User: The target is a pentatricopeptide repeat-containing protein from a flowering plant: MREAQQFLEEMSRKGFNPPVRGRDLLIEGLLNAGYIESAKDMVRKMIKEGFYLDVSTFNSLLEAIAKYGEVEFCIDLYHEVCRLGLVPDINTYKVLIPAVSKVGRIDEAFRLLYNSIEDGHRPFSSLYAPIVKGMYRNGQFDDALCFFSEMKDQLYLHRTSAKYALLLGGRSKFRGLQVASSR

The starting binder is a nanobody: EVQLLESGGGEVQPGGSLRLSCAASGFTFELSYMSWYRQAPGKQREWVSTIRVNGKTEYAESVKGRFTISRDNAKNTLYLQMSSLRAEDTAVYYCAAEDFILRFIRRTPRDDYQYWGQGTLVTVKP

Predicted structure:
């Protein structure tokens, strides 16, 4: 960690400005070298500074962190960033839902799916399929079949796709609070 | 807060028709199981019809062919079109909802989070 910081400071002194993903690469390097807490501290600092954090950069950070198994930290970051006013996009959920499903946090995977729908996203197979796989991995076979059957049939009704998009637009009025009551 | 508000009940002659409505709020309507139940005087509440998230419909044998369940997701409203009404259809009709996604979010205790309306009375005169 100290050596990586010194390298970045030296590059800045020489007038070299790393690409937007420079911090992502450093964070991934720290994770790969086993400096997990140092990587987390760097991410926390980036979030607090917020100075050029956009949704694309946030998604890249989440992906890097999730790759190394730090899924609970990703959930915490998601909630913090939403609290600070950053609006997740479909790619945020495409990173988070598979990550939480893979570690068996099926309850959180469904909360994220619910939030994505409240945000106006259609529940594509890229969002719900990882949840089905996670349920299978957990031995929740009947639940997985039931869930898959209901969601798959929604996607086969092509002539209702425009109606679904319109209905999603109207649903933003019901967002959020329904899920929070379960905690 | 989830709210289900039934309307459209009333008195009707045998063979007549009524359309019940249930206005819903407080949950993601199109991702819910919606059902009609009814309770005749002195009897237990019985299931009438269900419309699933995927749009499939199911009916109790006693109403099959006479009742049609439908939903309008743009208006967050469930309907029950009743025709060929008989004296035995006299009951208070209840709208019920179960949020399909929230069923899979763990709750403690493992309670059914199916929600119920206050009911609307349908009377079929003898």
């Amino acid at each position: 960690m100290r050596e990586a910081q010194q390298f970045l400071e030296e590059m800045s002194r020489k007038g070299f400005n790393p690409p937007v993903r420079g911090r992502d690469l450093l964070i991934e390097g720290l994770l790969n070298a086993g400096y997990i807490e140092s990587a987390k501290d760097m991410v926390r600092k980036m979030i607090k500074e917020g100075f050029y954090l956009d949704v694309s950069t946030f998604n890249s950070l989440l992906e890097a962190i999730a790759k190394y198994g730090e899924v609970e930290f990703c959930i915490d970051l998601y909630h913090e960033v939403c609290r600070l006013g950053l609006v997740p996009d479909i790619n945020t959920y495409k990173v988070l839902i598979p990550a939480v499903s893979k570690v068996g946090r099926i309850d959180e995977a469904f909360r994220l799916l619910y939030n994505s729908i409240e945000d106006g996203h259609r529940p594509f197979s890229s969002l719900y399929a990882p949840i089905v796989k996670g349920m299978y991995r957990n031995g929740q076979f009947d639940d997985a079949l039931c869930f898959f059957s209901e969601m798959k049939d929604q996607l086969y009704l092509h002539r209702t796709s425009a109606k679904y998009a319109l209905l999603l637009g109207g649903r933003s009025k019901f967002r959020g609070l329904q899920v929070a009551s379960s905690r | 807060e989830v709210q289900l508000l039934e309307s459209g009940g009333g008195e009707v002659q045998p063979g007549g028709s009524l359309r019940l409505s249930c206005a819903a709020s407080g949950f993601t309507f199109e991702l819910s199981y919606m059902s009609w139940y009814r309770q005749a005087p002195g009897k237990q509440r019985e299931w009438v019809s269900t419309i699933r998230v995927n749009g499939k419909t199911e009916y109790a044998e006693s109403v099959k062919g006479r009742f049609t369940i439908s939903r309008d997701n743009a208006k967050n409203t469930l309907y029950l079109q009743m025709s060929s009404l008989r004296a035995e259809d006299t009951a208070v009709y209840y709208c019920a909802a179960e949020d399909f996604i929230l069923r899979f979010i763990r709750r403690t205790p493992r309670d059914d989070y199916q929600y119920w309306g206050q009911g609307t009375l349908v009377t079929v005169k003898p």

What is the site like?

Expert: It is mostly helical, mixing hydrophobic target residues such as Phe110, Tyr114, Ile117 and Phe147 with charged ones such as Asp107, Glu150 and Lys163. Numbering runs sequentially along each chain, not by an antibody scheme. All structures and outcomes here are computed predictions, unverified by measurement.

User: Does the Phe27Thr + Ile101Leu candidate hold on to the target more tightly than the start?

Expert: Seemingly not; its predicted grip loosens. The edits sit in the binder's CDR1 and CDR3 loops. Neither design can be placed reliably on the target, so contacts cannot explain the decline.

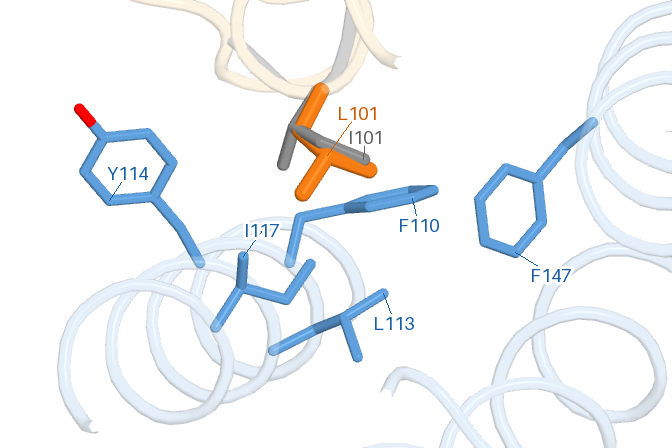
Ile101Leu is shown with the old side chain gray, the new one orange, and target residues including Phe110, Leu113 and Tyr114 blue. Only one of the repeated predictions is pictured each time, with dashes for its possible hydrogen bonds; the text follows the consensus of the predictions, so the two can differ.

User: Is Val53Ile + Ile101Tyr + Ile105Arg a stronger or weaker binder?

Expert: Weaker, by prediction. It enlarges one CDR2 and two CDR3 side chains and adds a charge, but its position is too uncertain to suggest a cause. The start remains the current lead.

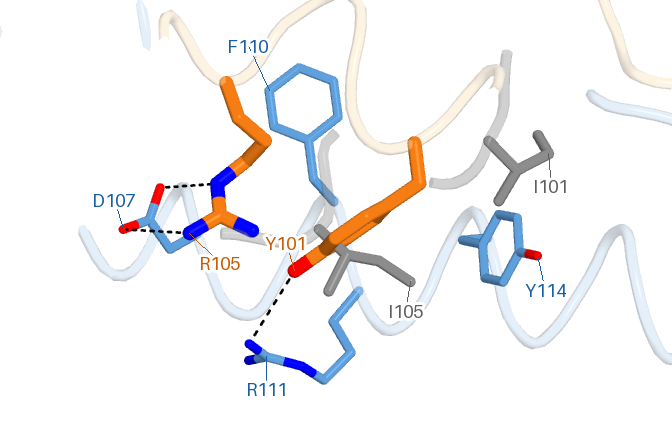
Ile101Tyr + Ile105Arg appears beside target Asp107, Phe110, Arg111 and Tyr114, with the old binder laid onto the new pose.

User: Would Phe27Leu + Thr28Ile be worth keeping?

Expert: Yes, predicted binding improves, and this becomes the current lead. The binder now settles into a defined pose, with Ile28 in CDR1 against target Ile117, while binder Leu27 makes no lasting contact. Trading threonine's hydroxyl for hydrocarbon plausibly suits that hydrophobic neighbour, though either edit could be responsible.

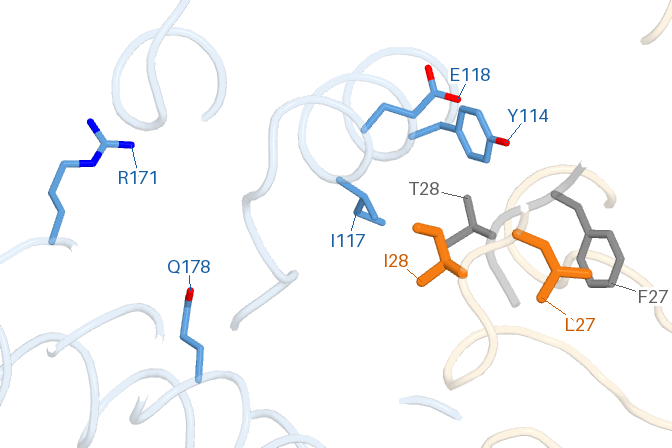
Phe27Leu + Thr28Ile is shown near target Tyr114, Ile117 and Glu118.

User: Does Val53Ile + Leu102Thr improve or worsen binding?

Expert: It worsens predicted binding greatly, leaving no dependable pose. In the current lead, binder Val53 rests against target Glu150 and Met151, and binder Leu102 against target Tyr114. Isoleucine may crowd the first spot, or the smaller, polar threonine may cover the aromatic ring poorly.

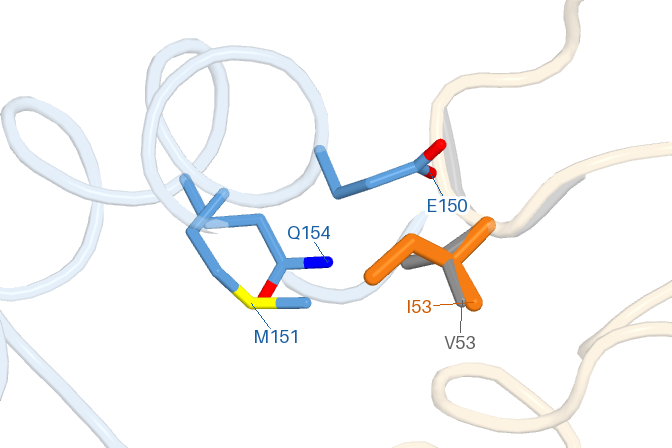
Val53Ile is laid onto the earlier pose beside target Glu150, Met151 and Gln154.

User: Is Glu30Asp + Ile101Tyr + Arg106His favourable or unfavourable?

Expert: Strongly unfavourable in the model, and the pose becomes uncertain. Beforehand, binder Glu30 forms a salt bridge with target Arg122, binder Ile101 lies against target Leu113 and Tyr114, and binder Arg106 has no regular partner. Aspartate's shorter reach or tyrosine's bulk could be at fault.

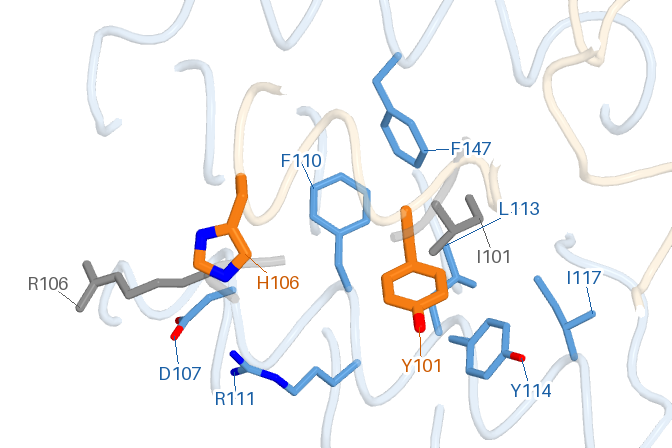
Ile101Tyr + Arg106His appears with target Asp107, Phe110, Leu113 and Tyr114.

User: Give a verdict on Thr108Val: tighter, looser or the same?

Expert: About the same, as computed, so it is not carried forward. Neither side chain at this CDR3 position engages the target consistently. The pose shifts, bringing binder Ile105 against target Asp107 and taking binder Val53 off target Met151.

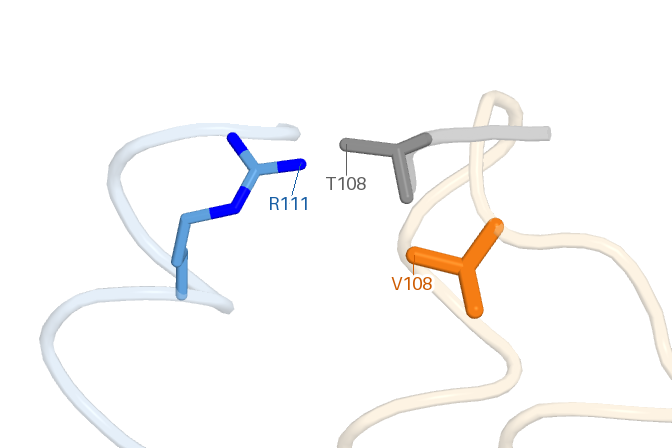
Thr108Val is shown near target Arg111, with the old binder laid onto the new pose.

User: Does Val53Asn hold on more tightly?

Expert: Seemingly not; its modelled grip loosens sharply, with no reliable placement. Besides its side-chain packing, binder Val53 makes a backbone hydrogen bond to target Glu150. Asparagine is polar and has different backbone preferences, so it may unsettle the loop shape supporting that bond.

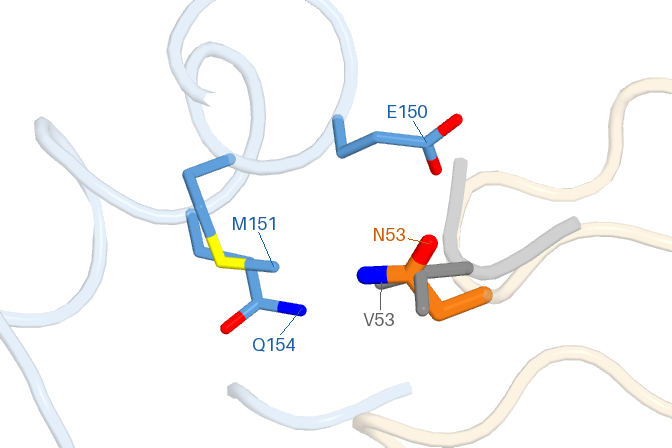
Val53Asn is laid onto the earlier pose near target Glu150, Met151 and Gln154.

User: Is Asn54Arg + Phe100Met + Phe104Tyr stronger or weaker than the current lead?

Expert: Much weaker, by prediction, and without a clear pose. In the current lead, binder Asn54 hydrogen-bonds to target Ser149 and Glu150. Binder Phe100 covers target Cys146, Phe147, Glu150 and Met151, while binder Phe104 meets target Phe110, Asp143 and Phe147. Burying tyrosine's hydroxyl could be costly, but all three edits alter the interface.

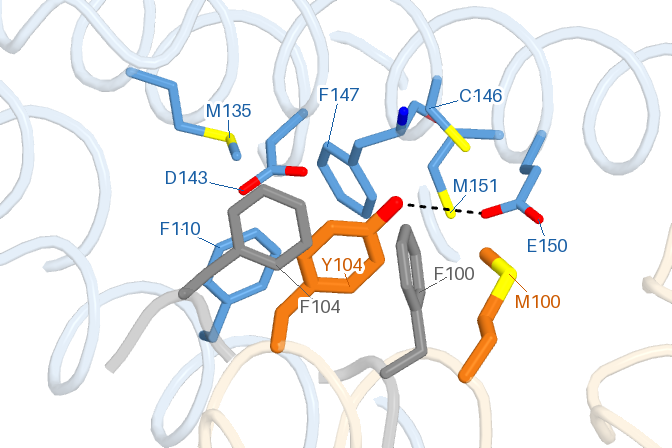
Phe100Met + Phe104Tyr appears among target Phe110, Asp143, Phe147 and Glu150.

User: Would Leu31Thr + Tyr33Phe + Phe104Val be worth adopting?

Expert: No, expected binding declines steeply and the pose is unresolved. Phenylalanine lacks the hydroxyl with which binder Tyr33 can bond to target Glu150. The other edits shrink binder Leu31, which touches target Ile117, Pro123 and Met151, and remove the ring beside target Phe110 and Phe147. Both polar and hydrophobic contacts probably suffer.

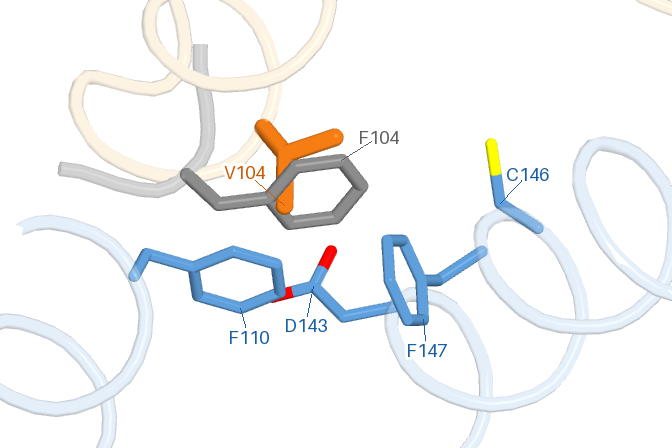
Phe104Val is laid onto the earlier pose beside target Phe110, Asp143, Cys146 and Phe147.

User: Can you tell me whether Leu31Asn + Phe100Pro + Ile105Thr improves or worsens binding?

Expert: It worsens it severely in the model, which finds no convincing placement. Binder Leu31, beside target Ile117, and binder Ile105, against target Phe110 and Arg111, both turn polar, while proline constrains the CDR3 backbone. Any of these could spoil the fit.

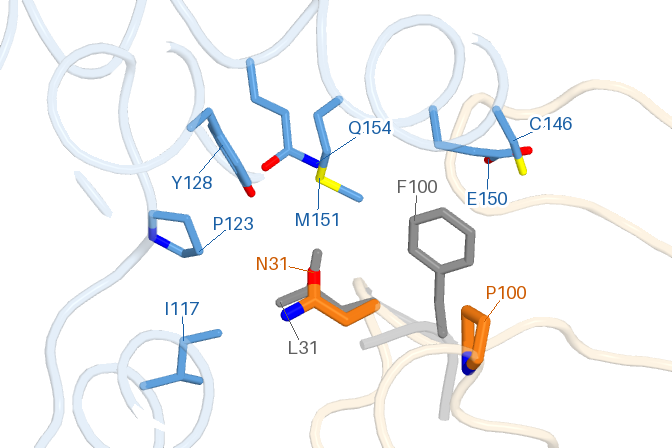
Leu31Asn + Phe100Pro is laid onto the earlier pose near target Ile117, Pro123, Glu150 and Met151.

User: State whether Asn54Tyr + Arg106Glu is favourable or unfavourable.

Expert: Unfavourable, as predicted. Binder residue 54 gives up its hydrogen bonds to target Ser149 and Glu150 and leans on Met151 and Gln154, while binder residue 106 stays unengaged. As the pose moves, binder Ile28 reaches target Glu118 and binder Leu31 leaves target Met151. The new packing may not repay the lost bonds.

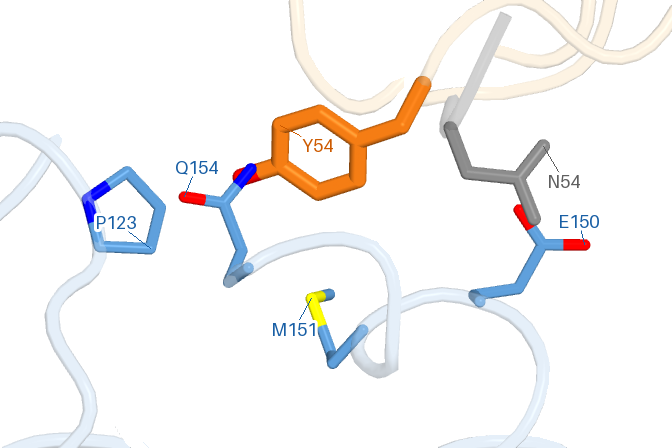
Asn54Tyr appears near target Glu150, Met151 and Gln154, with the old binder laid onto the new pose.

User: Is binding tighter, looser or the same with Asn54His + Leu102Trp?

Expert: Far looser, by prediction, with no settled pose. Histidine may not reproduce asparagine's bond to the backbone of target Ser149, and tryptophan may be too large for leucine's place on target Tyr114. Their effects cannot be separated.

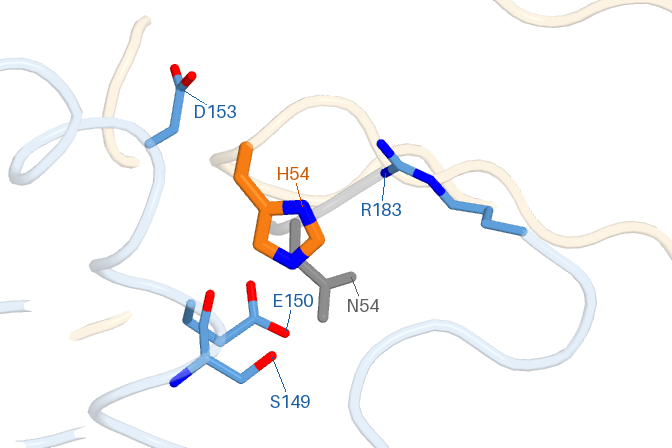
Asn54His is shown beside target Ser149, Glu150 and Asp153.

User: Does Ile28Pro grip the target more tightly?

Expert: Seemingly not; its computed grip is far weaker, and its placement becomes doubtful. This lone edit shows that the CDR1 position facing target Ile117 is sensitive. Proline could lose isoleucine's packing, distort the loop, or both.

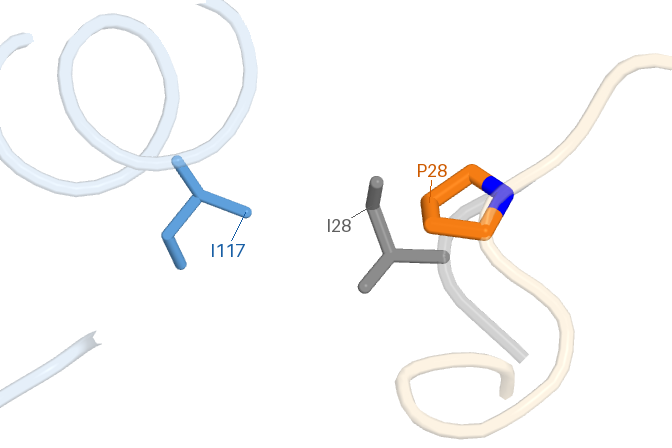
Ile28Pro is shown next to target Ile117.

User: Is Arg107Asn + Thr108Val + Asp111Gly a stronger or weaker binder?

Expert: Stronger, by prediction, and it becomes the current lead. None of the old CDR3 residues holds a stable contact. In the shifted pose, binder Val108 and Leu102 meet target Phe174, and target Asp107 is grazed by binder Asn107 and contacted by binder Ile105. Binder Asn54 gains target Asp153 but loses its bond to Ser149, and binder Val53 loses its packing. Since Thr108Val alone looks neutral, the gain probably needs at least one of the other edits, perhaps to reshape the loop.

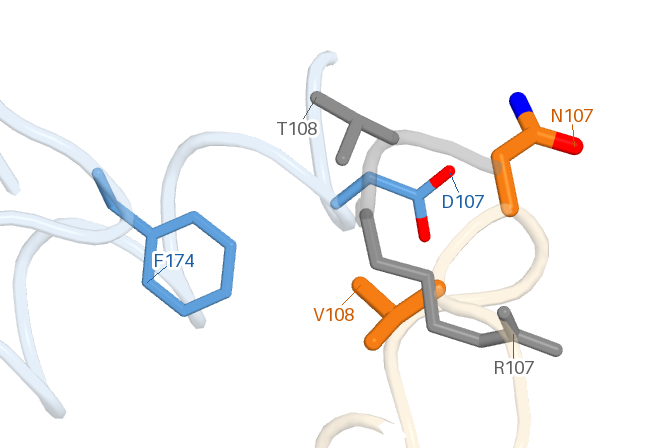
Arg107Asn + Thr108Val appears near target Asp107 and Phe174, with the old binder laid onto the new pose.

User: If Phe100Leu were adopted, would it be worth keeping?

Expert: Yes, modelled binding improves, making this the current lead. Phenylalanine touches target Phe147, Glu150 and Met151, whereas leucine touches only Glu150. Elsewhere, target Lys163 gains a salt bridge from binder Glu30 and a hydrogen bond from framework Asn76. Binder Asn54 regains its bond to target Ser149, though binder Asp112 loses a backbone bond to target Lys173. The smaller side chain may let the rest of the binder seat better.

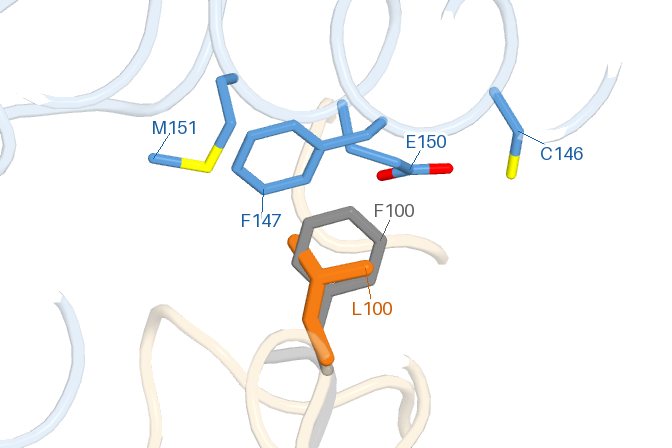
Phe100Leu is shown with target Cys146, Phe147, Glu150 and Met151.

User: Does Leu102Val + Phe104Leu improve or worsen binding?

Expert: It worsens predicted binding substantially, leaving no trustworthy pose. Binder Leu102 spans target Tyr114 and Phe174, and binder Phe104 lies against target Phe110, Asp143 and Phe147. Smaller replacements may fall short of these largely aromatic surfaces.

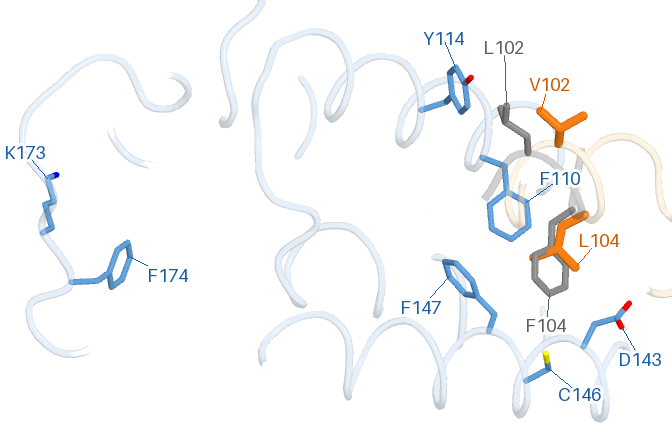
Leu102Val + Phe104Leu appears among target Phe110, Tyr114, Phe147 and Phe174.

User: Is Asp99Ile + Ile101Met + Ile105Tyr favourable or unfavourable?

Expert: Very unfavourable, as computed, although a pose persists. Binder residue 99 keeps target Tyr114, residue 101 loses target Phe147, and residue 105 leaves target Phe110 and Arg111 for Phe174, Leu177 and Val179. Binder Leu100 gains target Phe147, and binder Asn107 bonds to target Asp107, which loses its salt bridge with binder Arg106. Binder Leu102 also comes off target Tyr114, and binder Val108 off target Phe174. The rearranged contacts apparently fit less well.

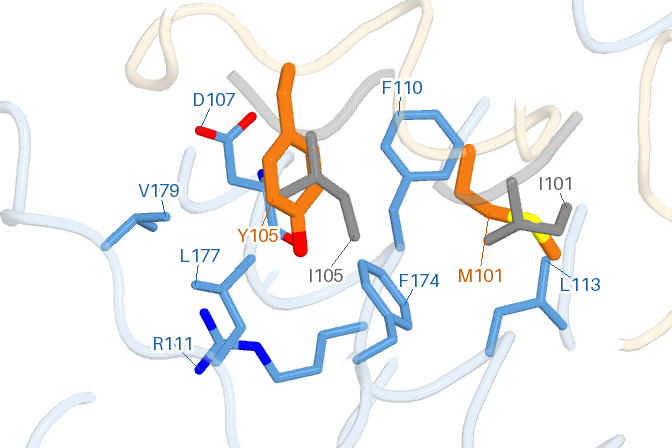
Ile101Met + Ile105Tyr is shown near target Asp107, Phe110, Leu113 and Phe174.

User: What is the verdict on Phe104Trp + Asp112Ser: tighter, looser or the same?

Expert: Much looser in the model, with no credible placement. Binder Asp112 only brushes target Lys173, so tryptophan crowding target Phe110 and Phe147 is the likelier cause, though neither edit is tested alone.

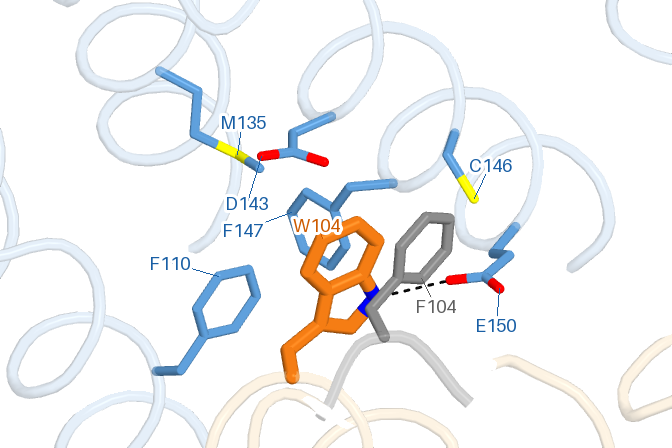
Phe104Trp appears beside target Phe110, Asp143 and Phe147.

User: Which design is best overall?

Expert: The one carrying Phe27Leu + Thr28Ile + Phe100Leu + Arg107Asn + Thr108Val + Asp111Gly. It is predicted to bind far better than the start, with moderate confidence in its interface.

Its sequence is: EVQLLESGGGEVQPGGSLRLSCAASGLIFELSYMSWYRQAPGKQREWVSTIRVNGKTEYAESVKGRFTISRDNAKNTLYLQMSSLRAEDTAVYYCAAEDLILRFIRNVPRGDYQYWGQGTLVTVKP

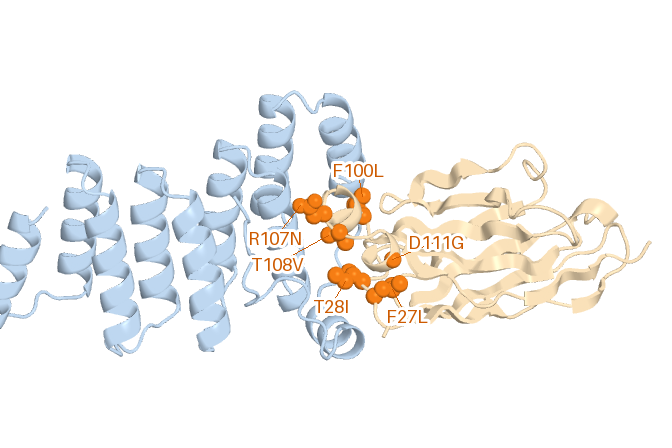
The final complex shows the target in pale blue and the binder in pale orange, with side chains that differ from the start as orange spheres.

User: What does this target want from a binder?

Expert: The predictions favour closely sized hydrophobic side chains over the target's Phe110, Leu113, Tyr114, Phe147 and Phe174, supplied by Ile101, Leu102, Phe104, Ile105 and Val108 in CDR3. In CDR1, Ile28 and Leu31 cover target Ile117. At binder position 100, leucine is preferred to phenylalanine despite touching less.

They also favour polar partners around that patch: binder Tyr33, Arg52 and the backbone of Val53 and Asn54 for target Glu150, binder Glu30 and Asn76 for target Lys163, and binder Arg106 for target Asp107.

The clearest things to avoid in the binder are proline at 28 and asparagine at 53. Replacing Asn54, making Leu31 polar, or changing the size or shape of residues 101, 102, 104 and 105 also looks risky, although that evidence comes only from combined edits.